Client: Which surface of the target does this binder cover?

Consultant: The target is a toxin-antitoxin system protein from Campylobacterota. The binder covers a largely hydrophobic patch where several strands meet the C-terminal helix, along with nearby loops. The structures and binding outcomes are all predictions, with no measurements behind them.

Client: Here is the target sequence: MKRFDEWNDLKKDLDEKEEFVIPKEREVYWASIGENIGYEQNGKGGSFSRPVLIVKKYSKNMFFGVPLSTQIKEGSFFYNFTFLDETSNALIVQSRLFDAKRLENRLGMISEEDFENIKGKIKVLLGM

And the starting design, a 63-residue minibinder: MSEAEMESIESAVGTVLFVRGGKPPLPEADIKANIAKVYRVVAGRDPSRRALDRAYRMYAALR

Co-folded model of the target and the binder:
């Protein structure tokens, strides 16, 4: 069953938000990412959410974030770690700018060690 | 511009902004080259001229 209309309706609601969470670096939030074409389950419920790590805040509205997954993957564009007693994978190649209006509940903060490792992997993208 | 193309632009711009943070400015052509390199990684193809110009404007507004 395709949920494109539901996601479109949620996008309209998100765009109209006037109050939203101010992004803070190293924190992880649920964020409305929408439907993922290559991945059928992109989060739960009507919010189309996935955990996103905040890497850098650029303004109250814009941050650079890294989506997280529970699926382990190997390679230079992935980083596997433990978060909230669960296996997590930082999807380095899916890092992007996000609007803070997408942010929902805070999940927590990753360790400084994992944060530095993730930032390091992002920096190597330019070496390609 | 498609949603997928915009996501690739946002990924490329965000990556270059993060890596370049706090460093002396580079000429537009060098920033565009860096953006295009990351864009190719995330999108699997080179950006169009239009996409690259849009990406540079986004970069410049946020740096």
């Amino acid at each position: 069953m395709k949920r494109f209309d539901e996601w479109n309706d949620l996008k309209k609601d998100l765009d109209e938000k006037e109050e939203f969470v101010i992004p803070k670096e190293r924190e992880v939030y649920w964020a409305s990412i929408g439907e993922n074409i290559g991945y059928e389950q992109n989060g739960k419920g009507g919010s189309f959410s996935r955990p996103v790590l905040i890497v850098k805040k650029y303004s109250k509205n814009m941050f650079f974030g890294v989506p997280l997954s529970t699926q382990i993957k190997e390679g230079s564009f992935f980083y596997n770690f433990t978060f909230l007693d669960e296996t997590s994978n930082a999807l380095i190649v899916q890092s992007r700018l996000f609007d803070a209006k997408r942010l929902e509940n805070r999940l927590g903060m990753i360790s400084e060690e994992d944060f530095e490792n993730i930032k390091g992997k992002i920096k190597v993208l330019l070496g390609m | 511009m498609s949603e997928a193309e915009m996501e690739s632009i946002e990924s490329a711009v965000g990556t270059v902004l993060f890596v370049r943070g706090g460093k002396p400015p580079l000429p537009e052509a060098d920033i565009k080259a860096n953006i295009a390199k990351v864009y190719r990684v995330v999108a699997g193809r080179d950006p169009s001229r239009r996409a690259l110009d849009r990406a540079y404007r986004m970069y410049a507004a946020l740096r």

How do they fit together?

Consultant: The binder's first helix runs from target R96 and L97 toward F64 and I122. Its second helix covers target L126, F77 and V93, and its third reaches M62 and L97. Each mutant is built on the current lead and compared with it.

Client: What does E10A do to the starting design?

Consultant: Binder E10, in the first helix, forms a salt bridge with target R96, touches L97 and shares a backbone hydrogen bond with it. The mutant is predicted to bind better and becomes the current lead. Alanine keeps the hydrogen bond and touches both target residues, while binder E7 loses contact with R96. The salt bridge appears dispensable, perhaps because water competes for those charges.

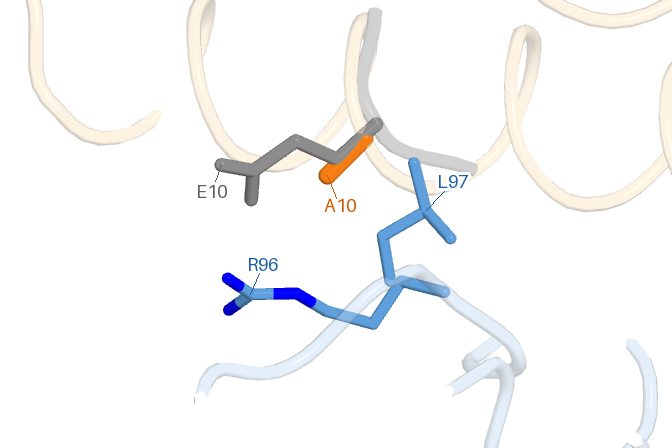
E10A beside target R96 and L97, with the old side chain gray, the new one orange and target residues blue. These views use one predicted model apiece and draw its polar contacts as dashes; only those that persist from model to model count as bonds in the text.

Client: And T15V?

Consultant: Binder T15, in the first helix, rests against target L125. The calculation favors valine, so it is carried forward. It reaches target F64 and I122 as well as L125. Replacing a hydroxyl with a methyl keeps a similar shape and probably suits these nonpolar neighbors.

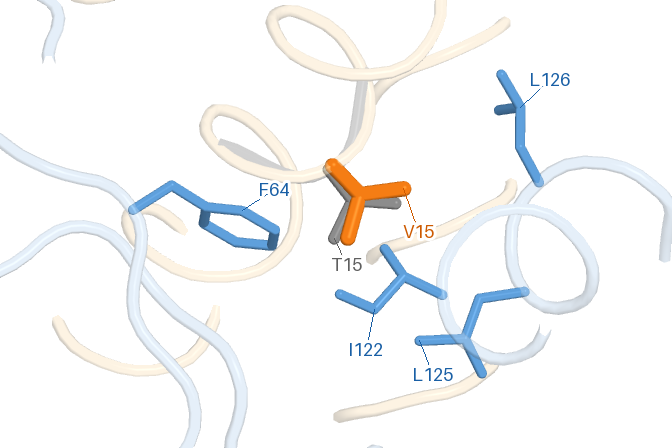
T15V among target F64, I122, L125 and L126.

Client: What about S11N together with L17W?

Consultant: Both sit in the binder's first helix. S11 hydrogen-bonds to the backbone of target S95 and touches R96, while L17 lies against target Y58 and L97. The pair is predicted to bind far worse, and no reliable pose emerges. Either larger side chain could crowd the interface, but their effects cannot be separated.

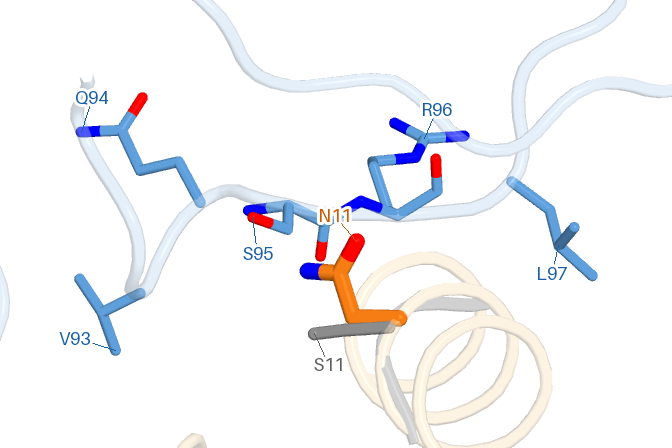
S11N overlaid on the earlier pose, near target S95, R96 and L97.

Client: What if A10E restores the glutamate?

Consultant: Binder A10 touches target R96 and L97, with the backbone hydrogen bond to L97. This mutant performs about the same in silico, so alanine stays. The salt bridge returns, as does binder E7's contact with target R96, for no net gain. Alanine's earlier advantage seems to depend on the rest of the sequence.

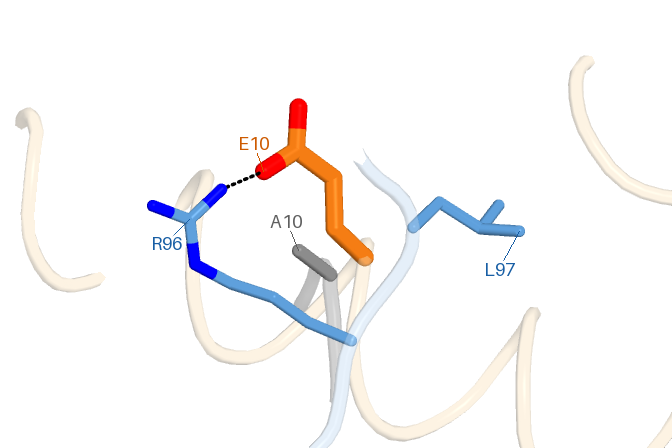
A10E beside target R96 and L97.

Client: How does V38N fare in the second helix?

Consultant: Binder V38 sits against target L126. Asparagine is strongly disfavored by the calculation, which cannot place the binder with confidence. A polar amide is probably a poor partner for that leucine.

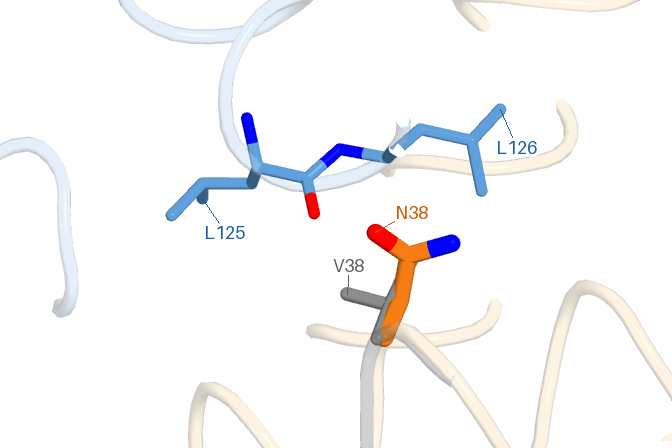
V38N overlaid on the earlier pose, near target L125 and L126.

Client: And V38S?

Consultant: This replaces the same valine facing target L126, and it underperforms by a wide margin in silico. Serine only grazes L126, and binder V19 and N34 lose their contacts with it. Binder V15 trades target I122 for L126. Together, these mutants suggest that valine's nonpolar bulk helps seat the surrounding interface.

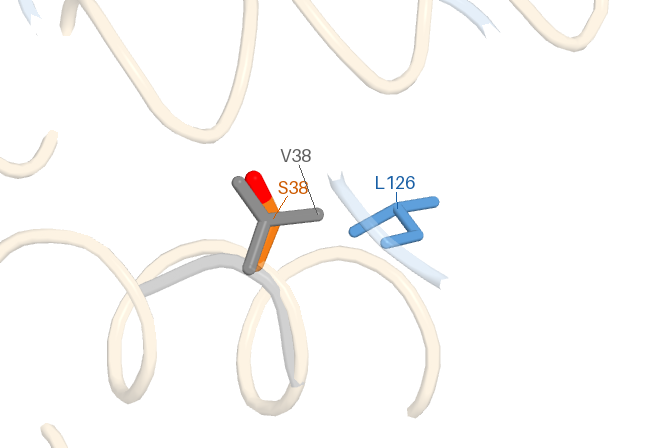
V38S beside target L126, with the old binder overlaid on the new pose.

Client: What happens with E3Y?

Consultant: Binder E3, near the beginning of the first helix, has no consistent target contact in the current lead. The mutant is predicted to bind far worse. Yet tyrosine hydrogen-bonds to target N36 and touches target I37, and binder E7 gains contact with target R96. These contacts do not explain the result.

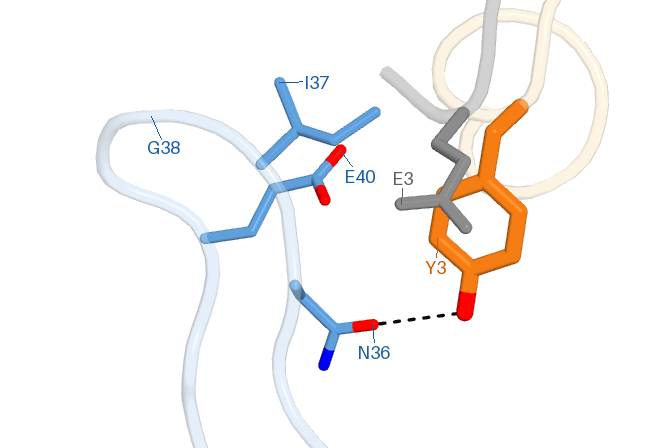
E3Y near target N36, I37, G38 and E40.

Client: What about V42L?

Consultant: Binder V42, in the second helix, meets target V93. The calculation strongly disfavors this mutation. Leucine still touches V93, but binder V41 loses target F77. The longer side chain may push this end of the helix out of position.

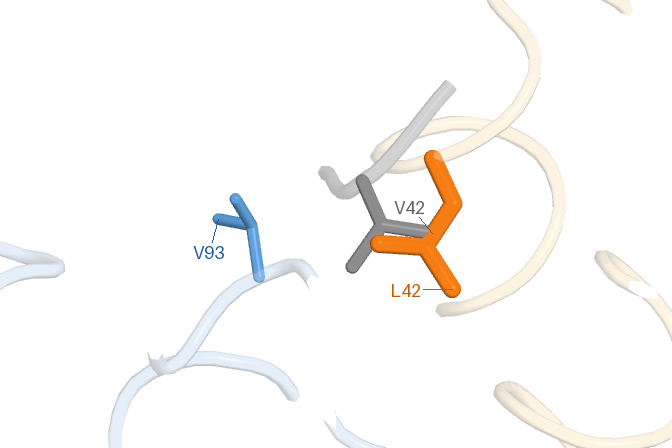
V42L beside target V93.

Client: How do V13A and R45H do together?

Consultant: Binder V13, in the first helix, leans on target L97, while binder R45 sits in a loop without lasting target contact. This mutant far outperforms the current lead in silico, and both mutations are carried forward. A13 scarcely reaches L97, and H45 has no steady partner either. Binder E7 touches target R96 but loses a salt bridge to it, binder L17 loses target L97, and binder F18 loses target K123. Less bulk at position 13 might let the helices settle better, but neither mutation can be credited alone.

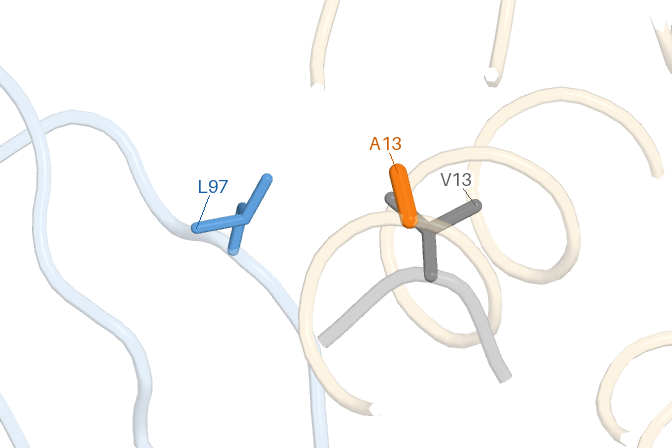
V13A beside target L97.

Client: What does A13I do from there?

Consultant: Binder A13 only brushes target L97. With isoleucine, the design is predicted to bind far worse. The new side chain contacts L97, binder E7 regains its salt bridge with target R96, and binder F18 regains target K123. However, the binder's third helix gives up contacts: M58 and L62 lose target L97, and L62 also loses target Y58. Bulk here probably keeps that helix from closing onto the target.

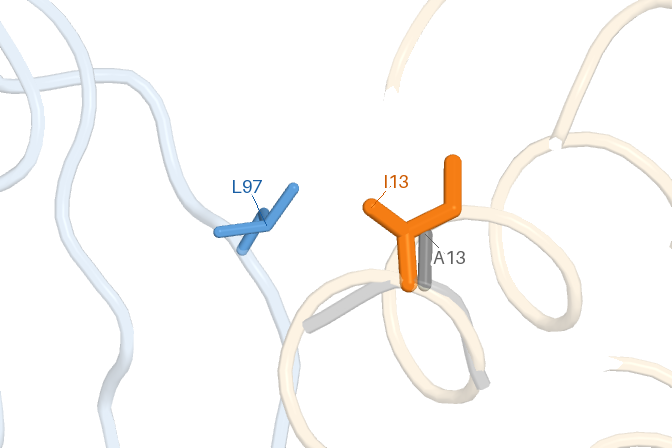
A13I beside target L97.

Client: And G14Y, next door?

Consultant: Binder G14 makes only glancing contact with target F64 and L97. Tyrosine is heavily disfavored by the calculation, and the complex has no dependable arrangement. Glycine likely allows a close approach that leaves no room for a ring.

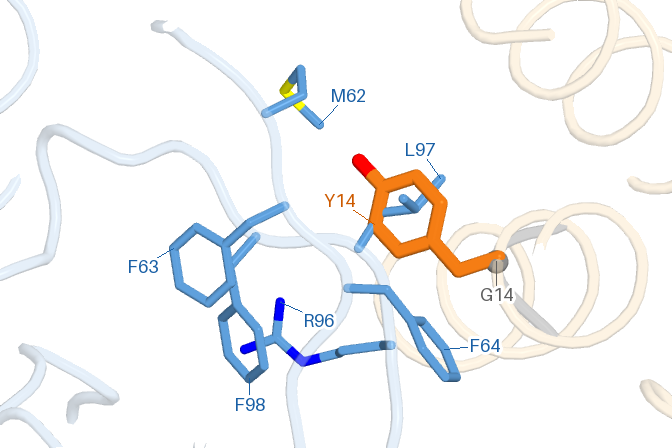
G14Y overlaid on the earlier pose, near target M62, F64 and L97.

Client: What about L17V?

Consultant: Binder L17 now lies against target Y58. The mutant underperforms severely in silico, with too uncertain a pose to read contacts from. The shorter, beta-branched valine may fail to reach the tyrosine, and it generally suits helices less well than leucine.

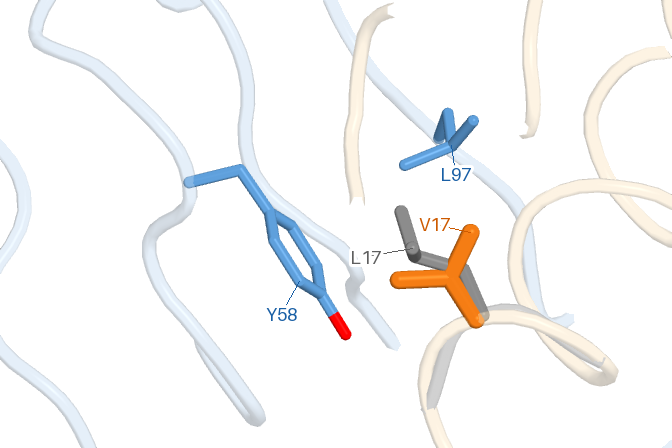
L17V overlaid on the earlier pose, near target Y58 and L97.

Client: How does E3R fare?

Consultant: In the current lead, binder E3 now hydrogen-bonds to target W7 and forms a salt bridge with target K11. The mutant is predicted to bind worse. Arginine touches target E35 instead, and binder E7 loses target R96. Reversing the charge near a lysine plausibly contributes, though tyrosine is disfavored even where E3 lacks these partners.

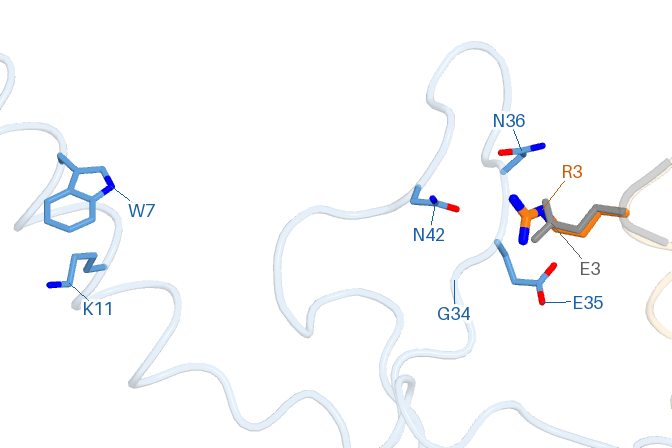
E3R near target W7, K11 and E35.

Client: What does G14F give?

Consultant: Binder G14, again, just skims target F64 and L97. The calculation strongly disfavors phenylalanine and finds no trustworthy pose. Since both aromatic residues behave alike, ring bulk is a likelier cause than tyrosine's hydroxyl.

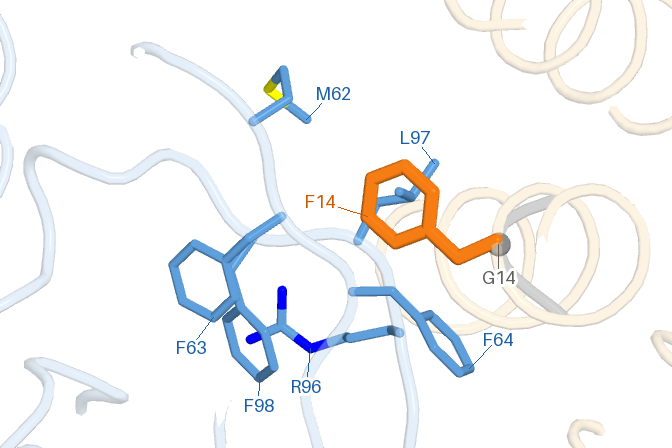
G14F overlaid on the earlier pose, near target M62, F64 and L97.

Client: And V15F?

Consultant: Binder V15 nestles among target F64, I122 and L125. This mutant is predicted to bind far worse, and its placement is unresolved. With valine favored over both threonine and phenylalanine, the site appears to want something nonpolar but compact.

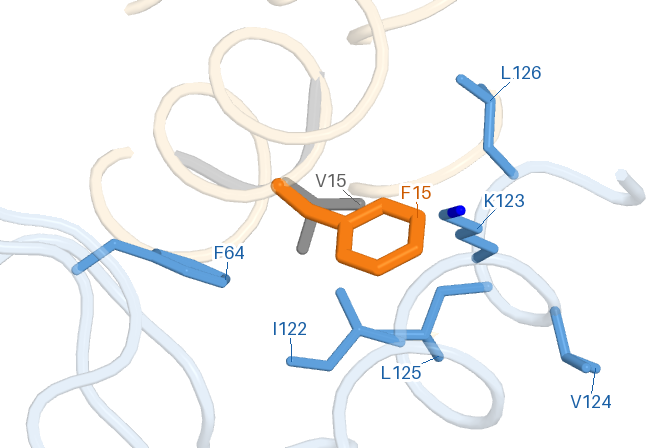
V15F overlaid on the earlier pose, near target F64, I122 and L125.

Client: What about F18L?

Consultant: Binder F18, in the first helix, contacts target V55, F64, K119 and I122, and its backbone hydrogen-bonds to target Y58. Leucine greatly underperforms in silico, giving no convincing bound arrangement. Although hydrophobic, it probably cannot fill the pocket as the broad, flat ring does.

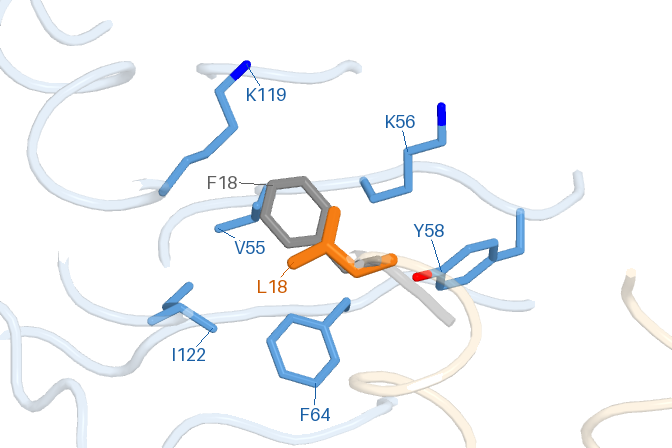
F18L among target V55, Y58, F64, K119 and I122.

Client: And E3L?

Consultant: This replaces the binder glutamate that pairs with target W7 and K11. It is strongly disfavored by the calculation, and no clear pose emerges. Leucine can make neither polar interaction. All three replacements here also remove a negative charge near a helix's N-terminus, where it is generally stabilizing, so the effect may partly lie within the binder.

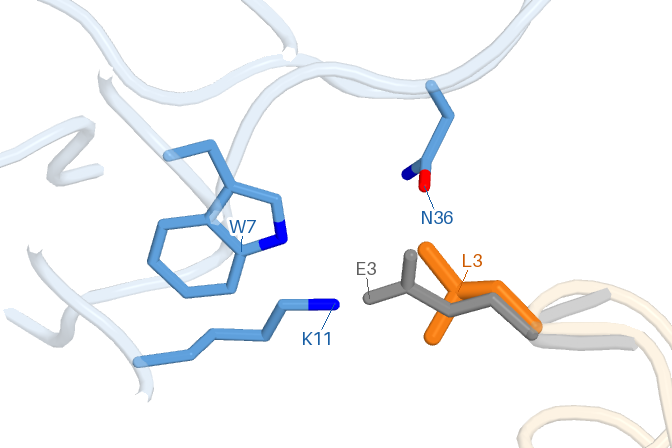
E3L overlaid on the earlier pose, near target W7, K11 and N36.

Client: Which design ranks best overall?

Consultant: The one carrying E10A, V13A, T15V and R45H. It is predicted to bind far better than the start, with a confidently modelled interface.

Its sequence is: MSEAEMESIASAAGVVLFVRGGKPPLPEADIKANIAKVYRVVAGHDPSRRALDRAYRMYAALR

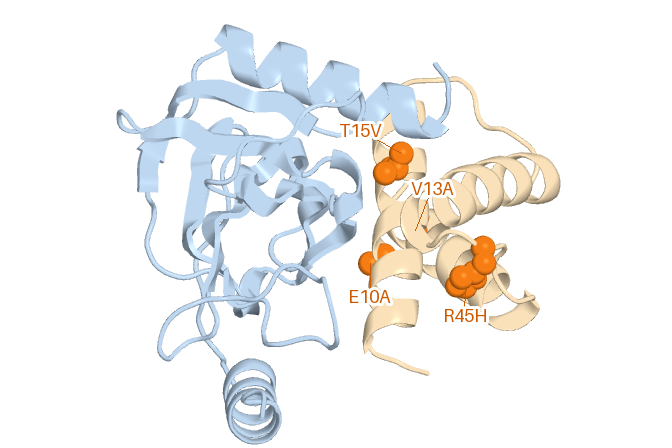
The whole final complex, with the target pale blue, the binder pale orange and side chains that differ from the start as orange spheres.

Client: So what does this target want from a binder?

Consultant: The predictions favor nonpolar side chains closely matched to the available space. On the binder's first helix, that means aromatic F18 against target V55, F64 and I122, compact V15 beside target L125, and L17 against target Y58. On the second, valines at 38 and 42 suit target L126 and V93.

They also favor small residues near target L97: glycine at binder position 14 and alanine at 13, though the latter's gain comes paired with R45H. Among the binder's polar residues, E3 is preferred to every replacement tried and S11 retains its hydrogen bond to the target backbone, while a salt bridge from position 10 brings no predicted benefit.

The calculations argue against added bulk at binder positions 13, 14, 15 and 42, smaller side chains at 17 and 18, and polar ones at 15 and 38.